The target is a DinB-like domain-containing protein from Bacillales: MLTRPTVNEYPPFYKRYIDLVPEQDLFSFLEQQSKEVDERLRDLPEDKWGYRYAPNKWRLKEVVGHIIDTELIMHFRLFHISRGDHAPLSGFDQEDYIQASPYGAYDPNSLLDYHKNVRQTTLSTLKGLTDDDWLKQGCIDDQPISTRSLAFIIAGHTLHHLNMIKEKYL

The starting nanobody, numbered sequentially along its chain: QVKLEESGGGLVQAGGSLRLSCAASGRTDELLYSGWFRQTPGKERELVAAIFLDDGDTHYADSVKGRFTISRDNAKSTVYLQMNSLKPEDTAVYYCAAAPEDPWGYYWGPGTQVTVSS

Predicted starting complex, target first:
């Protein structure tokens, strides 16, 4: 069974996301979370998808796009590190990514299908990892991070934004 | 599109104090996390102290706990490091860093030298 990363396996700012993940099987949580994203959002009216809770905040559609972007990037980092590649990895600017993104042109059902497809790809990668792969460490912006930390960050980051969507957008 | 500028470094005798400032400009309303790293020649940068800009939650390296205090002034987009009871081993270049909600890359300042003489 995959165990939770220790605090020495990730930069402190990721603790906020990792701590949100409940004590349960991570694979089952990730599968259930994919269903929750779909079930909570699929039937929302189109004007809700364009809603911003304050003038300088993203539209709901862009928040979902950000969840997708982040999972794609975290998934790449995870598979890279799991292969024992020690090349340093860079960050990204989440605002620049949303501004350059095609998400404004997606209909909401297509966006939710995209999230589902991304999560399925993540799960396929995770199922192939050995116990040793989970403990491998890489480097992002001069700070060490383990393969299993990235899996927990995917789950916690999505949960963080789902909680924000419930509080601010619904 | 965030720029960070440190100030407040310098030479101080052991036991003394310094206060570092880090002013942020540009798209600062998106920043969530800020902190100070330090580096001595031939070593990797190490985290000294960090703060979440929304709720003020803090983190400190064990070597500085009780001596250093990180704080913020969100109205000025500025983060401070109060360094008390300085020791010669605190001598380093101190770098300010900041990141948005998903910190997949820090913005970095150019660094400021702190030198603690015995």
């Amino acid at each position: 069974m995959l165990t939770r990363p220790t605090v020495n396996e990730y930069p402190p700012f990721y603790k906020r996301y990792i701590d949100l993940v409940p004590e349960q099987d991570l694979f089952s949580f990730l599968e259930q979370q994919s269903k929750e994203v779909d079930e909570r959002l699929r039937d929302l009216p189109e004007d809700k998808w364009g809603y911003r809770y304050a003038p300088n905040k993203w539209r709901l559609k862009e928040v979902v796009g950000h969840i997708i972007d982040t999972e794609l990037i975290m998934h790449f980092r995870l598979f890279h590190i799991s292969r024992g590649d020690h090349a340093p990895l860079s960050g990204f600017d989440q605002e620049d990514y949303i501004q350059a993104s095609p998400y404004g042109a997606y209909d909401p059902n297509s966006l939710l299908d995209y999230h589902k497809n991304v999560r399925q790809t993540t799960l396929s990668t995770l199922k192939g990892l050995t116990d040793d792969d989970w403990l491998k460490q890489g480097c992002i912006d001069d700070q060490p991070i383990s393969t299993r930390s990235l899996a927990f960050i995917i789950a916690g980051h999505t949960l963080h934004h789902l909680n924000m969507i419930k509080e601010k957008y619904l | 599109q965030v720029k960070l500028e440190e100030s407040g470094g310098g030479l101080v005798q052991a036991g003394g104090s310094l206060r570092l400032s880090c002013a942020a400009s540009g798209r600062t309303d998106e920043l969530l996390y800020s902190g100070w790293f330090r580096q001595t020649p031939g070593k990797e940068r190490e985290l000294v102290a960090a703060i979440f800009l929304d709720d003020g939650d803090t983190h400190y390296a064990d070597s500085v706990k009780g001596r250093f205090t990180i704080s913020r002034d969100n109205a000025k987009s500025t983060v401070y490091l109060q360094m008390n009871s300085l020791k010669p081993e605190d001598t380093a270049v101190y770098y300010c860093a900041a990141a948005p909600e998903d910190p997949w890359g820090y913005y970095w300042g150019p660094g400021t030298q702190v030198t603690v003489s015995s």

Nothing here is measured in the lab; both structures and outcomes are computed predictions.

The first candidate changes Y to R at position 33 in CDR1, where the tyrosine rests against target F13. It comes out behind in the prediction, with no reliable placement on the target, and is set aside. A charged side chain is probably a poor partner for that phenyl ring.

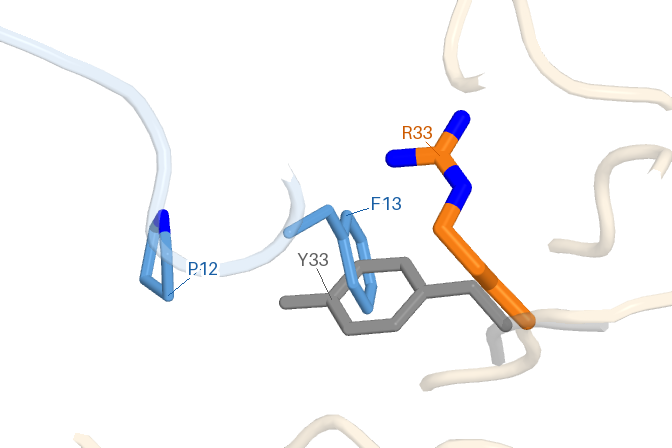
Y to R at position 33 near target P12 and F13, with the old side chain gray, the new one orange and target residues blue. Dashes in these pictures mark polar contacts in a single prediction; the discussion ignores those that don't recur across predictions.

Next door, L to E at position 32 replaces a leucine lying against target R16. Predicted affinity is about the same, and the leucine stays. Glutamate could in principle pair with the arginine, but the model is too uncertain to show this.

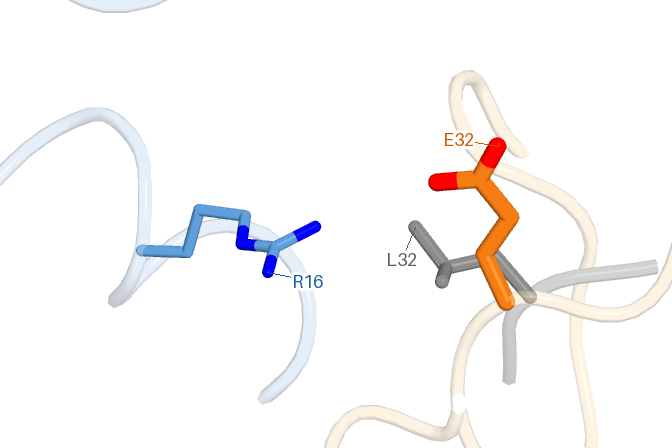
L to E at position 32, with target R16.

Y to F at position 33 removes the hydroxyl from the ring touching target F13. The candidate comes out about level and is not kept. Its pose is unsettled, but the contrast with arginine suggests that the ring matters more than the hydroxyl.

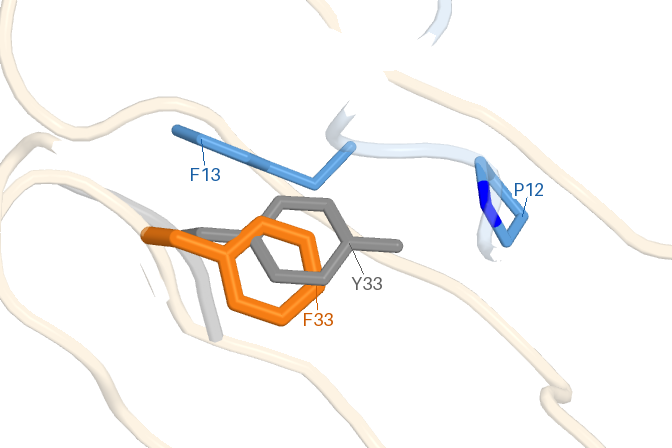
Y to F at position 33, with target P12 and F13.

Also in CDR1, R to L at position 27 replaces an arginine that leans on target E95. The modelled interaction is essentially unchanged, so the parent sequence stands. The leucine finds no lasting partner, while binder L32 picks up target F13. The E95 contact seems dispensable.

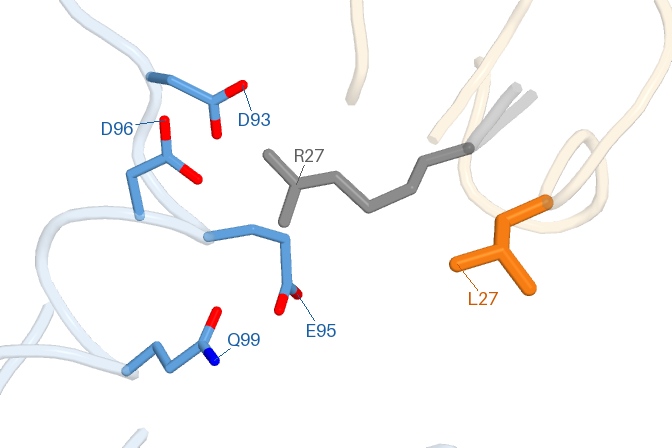
R to L at position 27, with target D93, E95, D96 and Q99.

In CDR3, P to S at position 103 replaces a proline that sits against target F13 and Y14 and hydrogen-bonds to Y14 through its backbone. This is predicted to boost binding and becomes the parent sequence. Serine only grazes target F13 and Q94, but its neighbours rearrange. The backbone of binder E101 switches its hydrogen bond from target Y17 to Q94, binder D102 loses its backbone bond to Q94, and binder W104 leaves target R77. Removing proline's constraint may let the loop settle more comfortably.

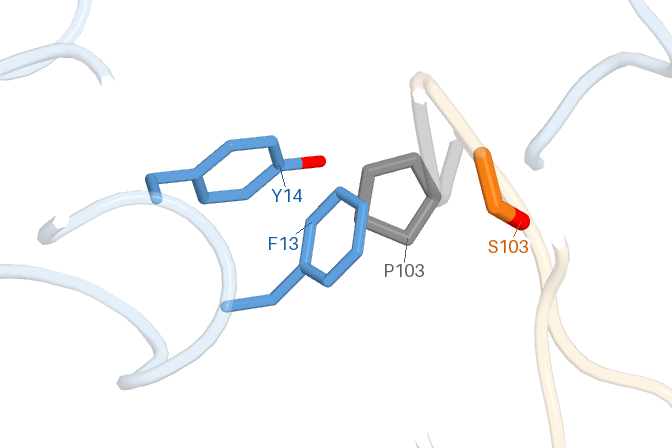
P to S at position 103, with target F13 and Y14.

In CDR2, D to V at position 54 replaces an aspartate salt-bridged to target R16. Predicted affinity is far lower, and the substitution is dropped. No dependable pose emerges, but the lost charge pairing is the likely cause.

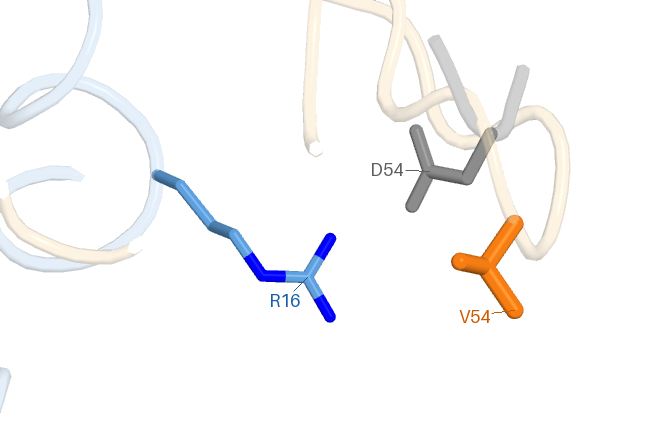
D to V at position 54, with target R16.

D to L at position 55 replaces the other aspartate bridging to target R16. The candidate falls far behind in the prediction, cannot be placed with confidence and is not kept. Apparently one acid beside this arginine cannot cover for the other.

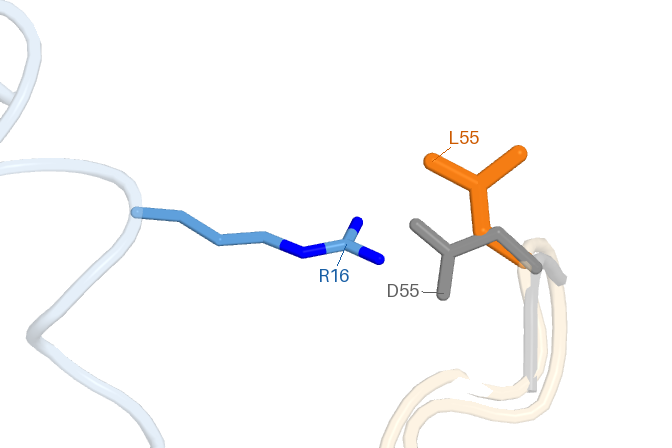
D to L at position 55, laid onto the parent sequence's pose, with target R16.

D to N at position 102 alters a CDR3 aspartate that hydrogen-bonds to target Y17, H66, H157 and H161. The modelled interaction gets weaker, so aspartate stays. The new geometry is uncertain, but since asparagine is nearly the same size, this histidine cluster probably prefers the charge or paired acceptor oxygens of a carboxylate.

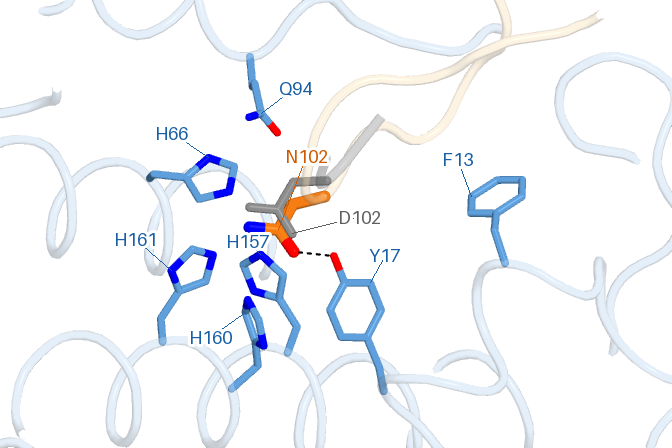
D to N at position 102, with target residues including Y17, H66, H157, H160 and H161.

W to F at position 104 shrinks the ring nestled among target Y14, Y17, T70, M74, F92 and H157. The candidate comes out ahead in the prediction and is carried forward. Phenylalanine keeps all those neighbours and adds a backbone-to-backbone hydrogen bond with F92, while binder framework residue R45 gains a salt bridge to target D142. The smaller ring may suit this largely hydrophobic pocket while letting the backbones align.

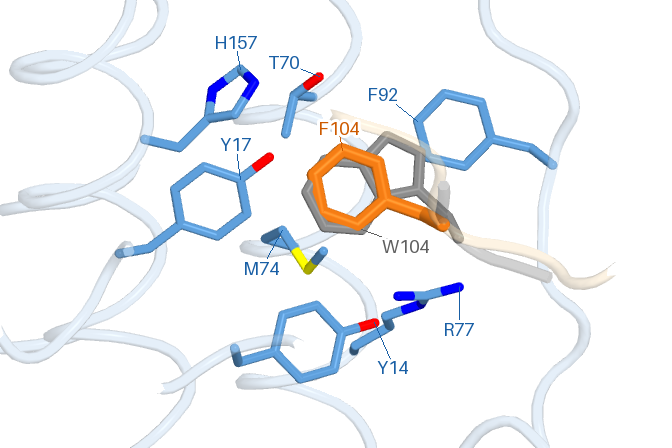
W to F at position 104, with target residues including Y14, Y17, M74 and F92.

One candidate combines L to D at position 32 with P to N at position 100. The leucine only brushes target R16, and the proline skims target F13 and Q94. The pair is predicted to bind much worse and is discarded. With no trustworthy pose and such light original contacts, the loss is unexplained and cannot be assigned to either substitution.

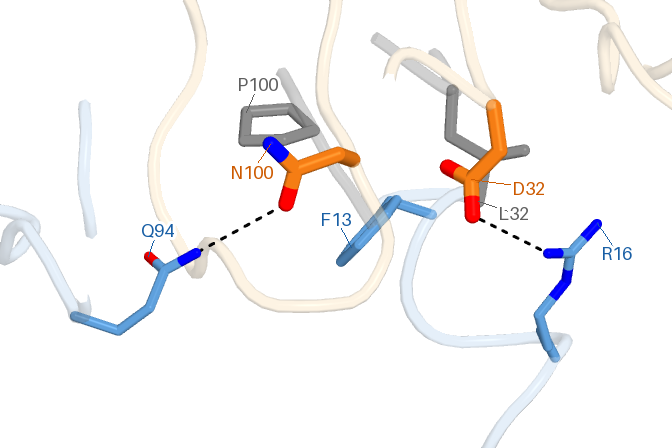
L to D at position 32 and P to N at position 100, with target F13, R16 and Q94.

E to K at position 101 reverses the charge of a glutamate that hydrogen-bonds to target H160 and, through its backbone, to target Q94. This is predicted to diminish binding sharply, and the glutamate is retained. The complex is poorly defined, but a positive charge may be unwelcome beside the target's histidines.

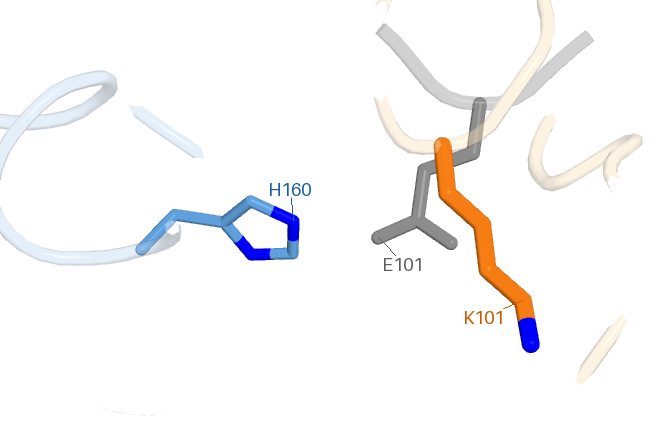
E to K at position 101, with target H160.

A to L at position 99 enlarges a CDR3 residue that only just reaches target F13. Predicted affinity is higher, and the substitution joins the parent sequence. Leucine now sits against F13, plausibly covering hydrophobic surface that alanine leaves open. Binder G105 gains a backbone hydrogen bond with target F92. Binder D102 takes over the bond to target H160 from binder E101, giving up its backbone bond to target Y17 and its packing against H66.

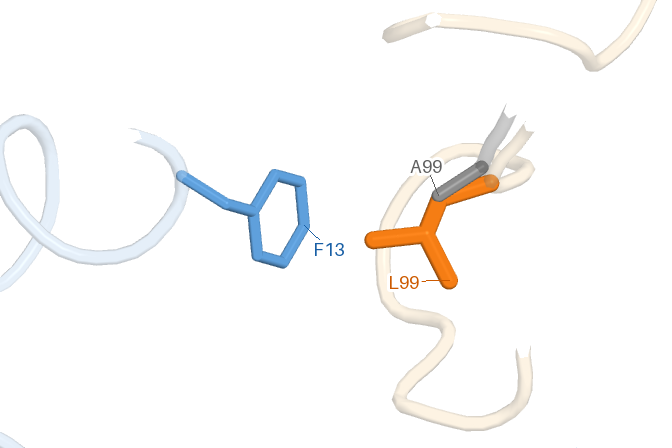
A to L at position 99, with target F13.

L to K at position 32 replaces a leucine now in glancing contact with target F13 and R16. The modelled interaction gets much weaker, leaving the parent sequence unchanged. Lysine makes no consistent contact, and binder D102 loses its bond to target H160. Repulsion from R16 is a reasonable guess, given that glutamate is tolerated here in the starting sequence.

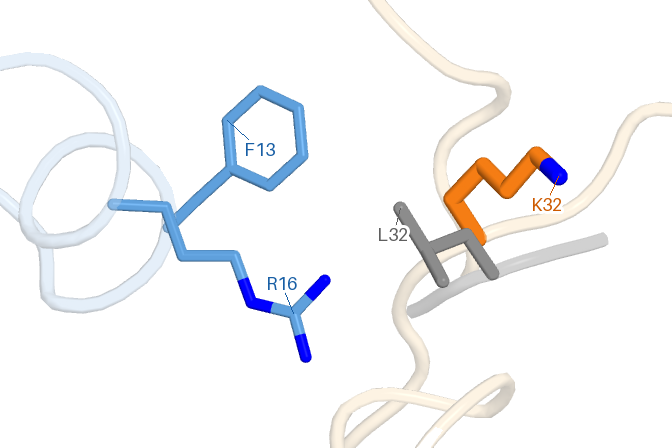
L to K at position 32, with target F13 and R16.

Another candidate pairs L to Y at position 32 with G to K at position 105. The leucine lightly touches target F13 and R16, and the glycine shares a backbone hydrogen bond with target F92. The candidate is predicted to bind better, and both substitutions are kept. Tyrosine lies against F13 and hydrogen-bonds to R16, lysine trades the F92 bond for contact with target D93, and binder Y33 gains target P12. A ring with a polar tip and a base near an acid both look well matched, but their contributions cannot be separated.

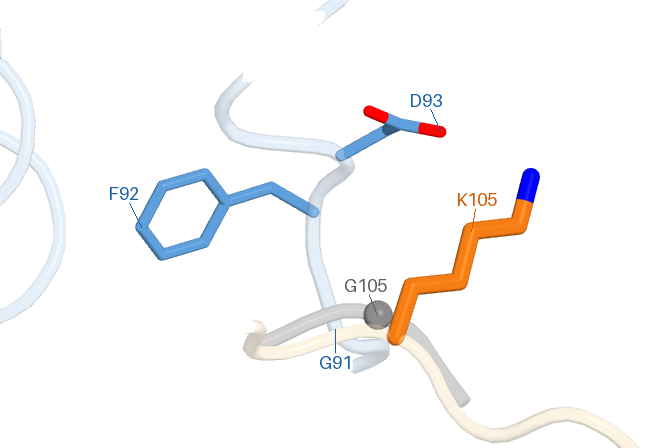
G to K at position 105, with target G91, F92 and D93.

Y to I at position 33 comes together with L to Y at position 99. The tyrosine at 33 rests on target P12 and F13 and hydrogen-bonds to the F13 backbone, while the leucine also lies against F13. Predicted affinity is far lower, so the parent sequence stands. The model offers no reliable pose. Losing the ring at 33 or crowding F13 from 99 could each be responsible, but neither substitution is tested alone.

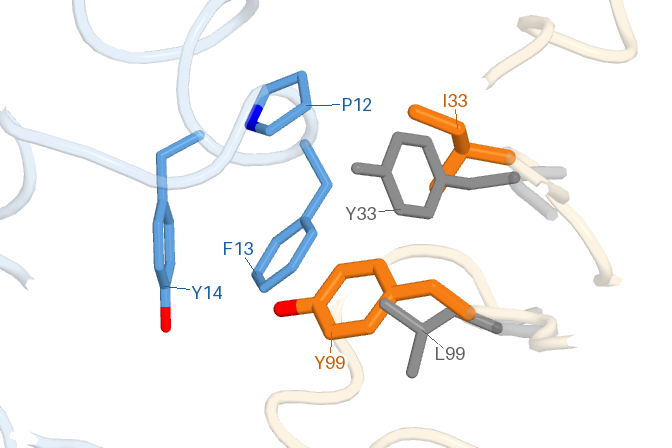
Y to I at position 33 and L to Y at position 99, with target P12, F13 and Y14.

The best candidate overall comes out far ahead of the start in the prediction, with a confidently modelled interface. It carries Y32, L99, S103, F104 and K105: QVKLEESGGGLVQAGGSLRLSCAASGRTDELYYSGWFRQTPGKERELVAAIFLDDGDTHYADSVKGRFTISRDNAKSTVYLQMNSLKPEDTAVYYCAALPEDSFKYYWGPGTQVTVSS

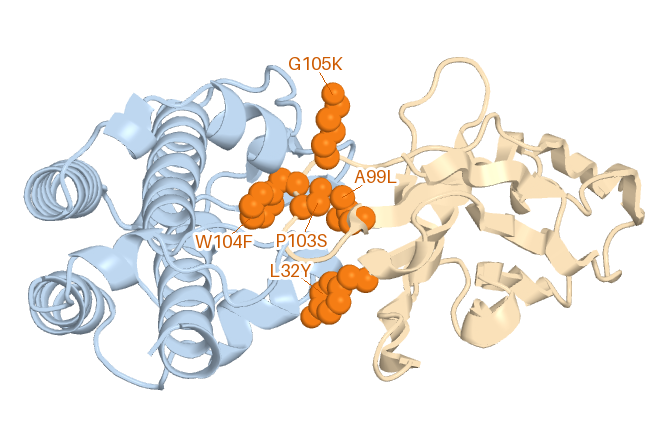
The final complex, with the target pale blue, the binder pale orange and side chains that differ from the start as orange spheres.

The predictions favor a binder that surrounds target F13 with aromatic and hydrophobic side chains, here Y32, Y33, F52 and L99, and meets target R16 with aspartates at both 54 and 55. In CDR3 they favor acids at 101 and 102 near the target's histidines, serine over proline at 103, and phenylalanine over tryptophan at 104, in the pocket lined by target Y14, Y17, M74 and F92. Binder R45 and K105 sit by target D142 and D93, though neither is tested alone. The changes to avoid, by these predictions, are hydrophobic replacements at 54 or 55, neutralizing 102, and positive charge at 32, 33 or 101.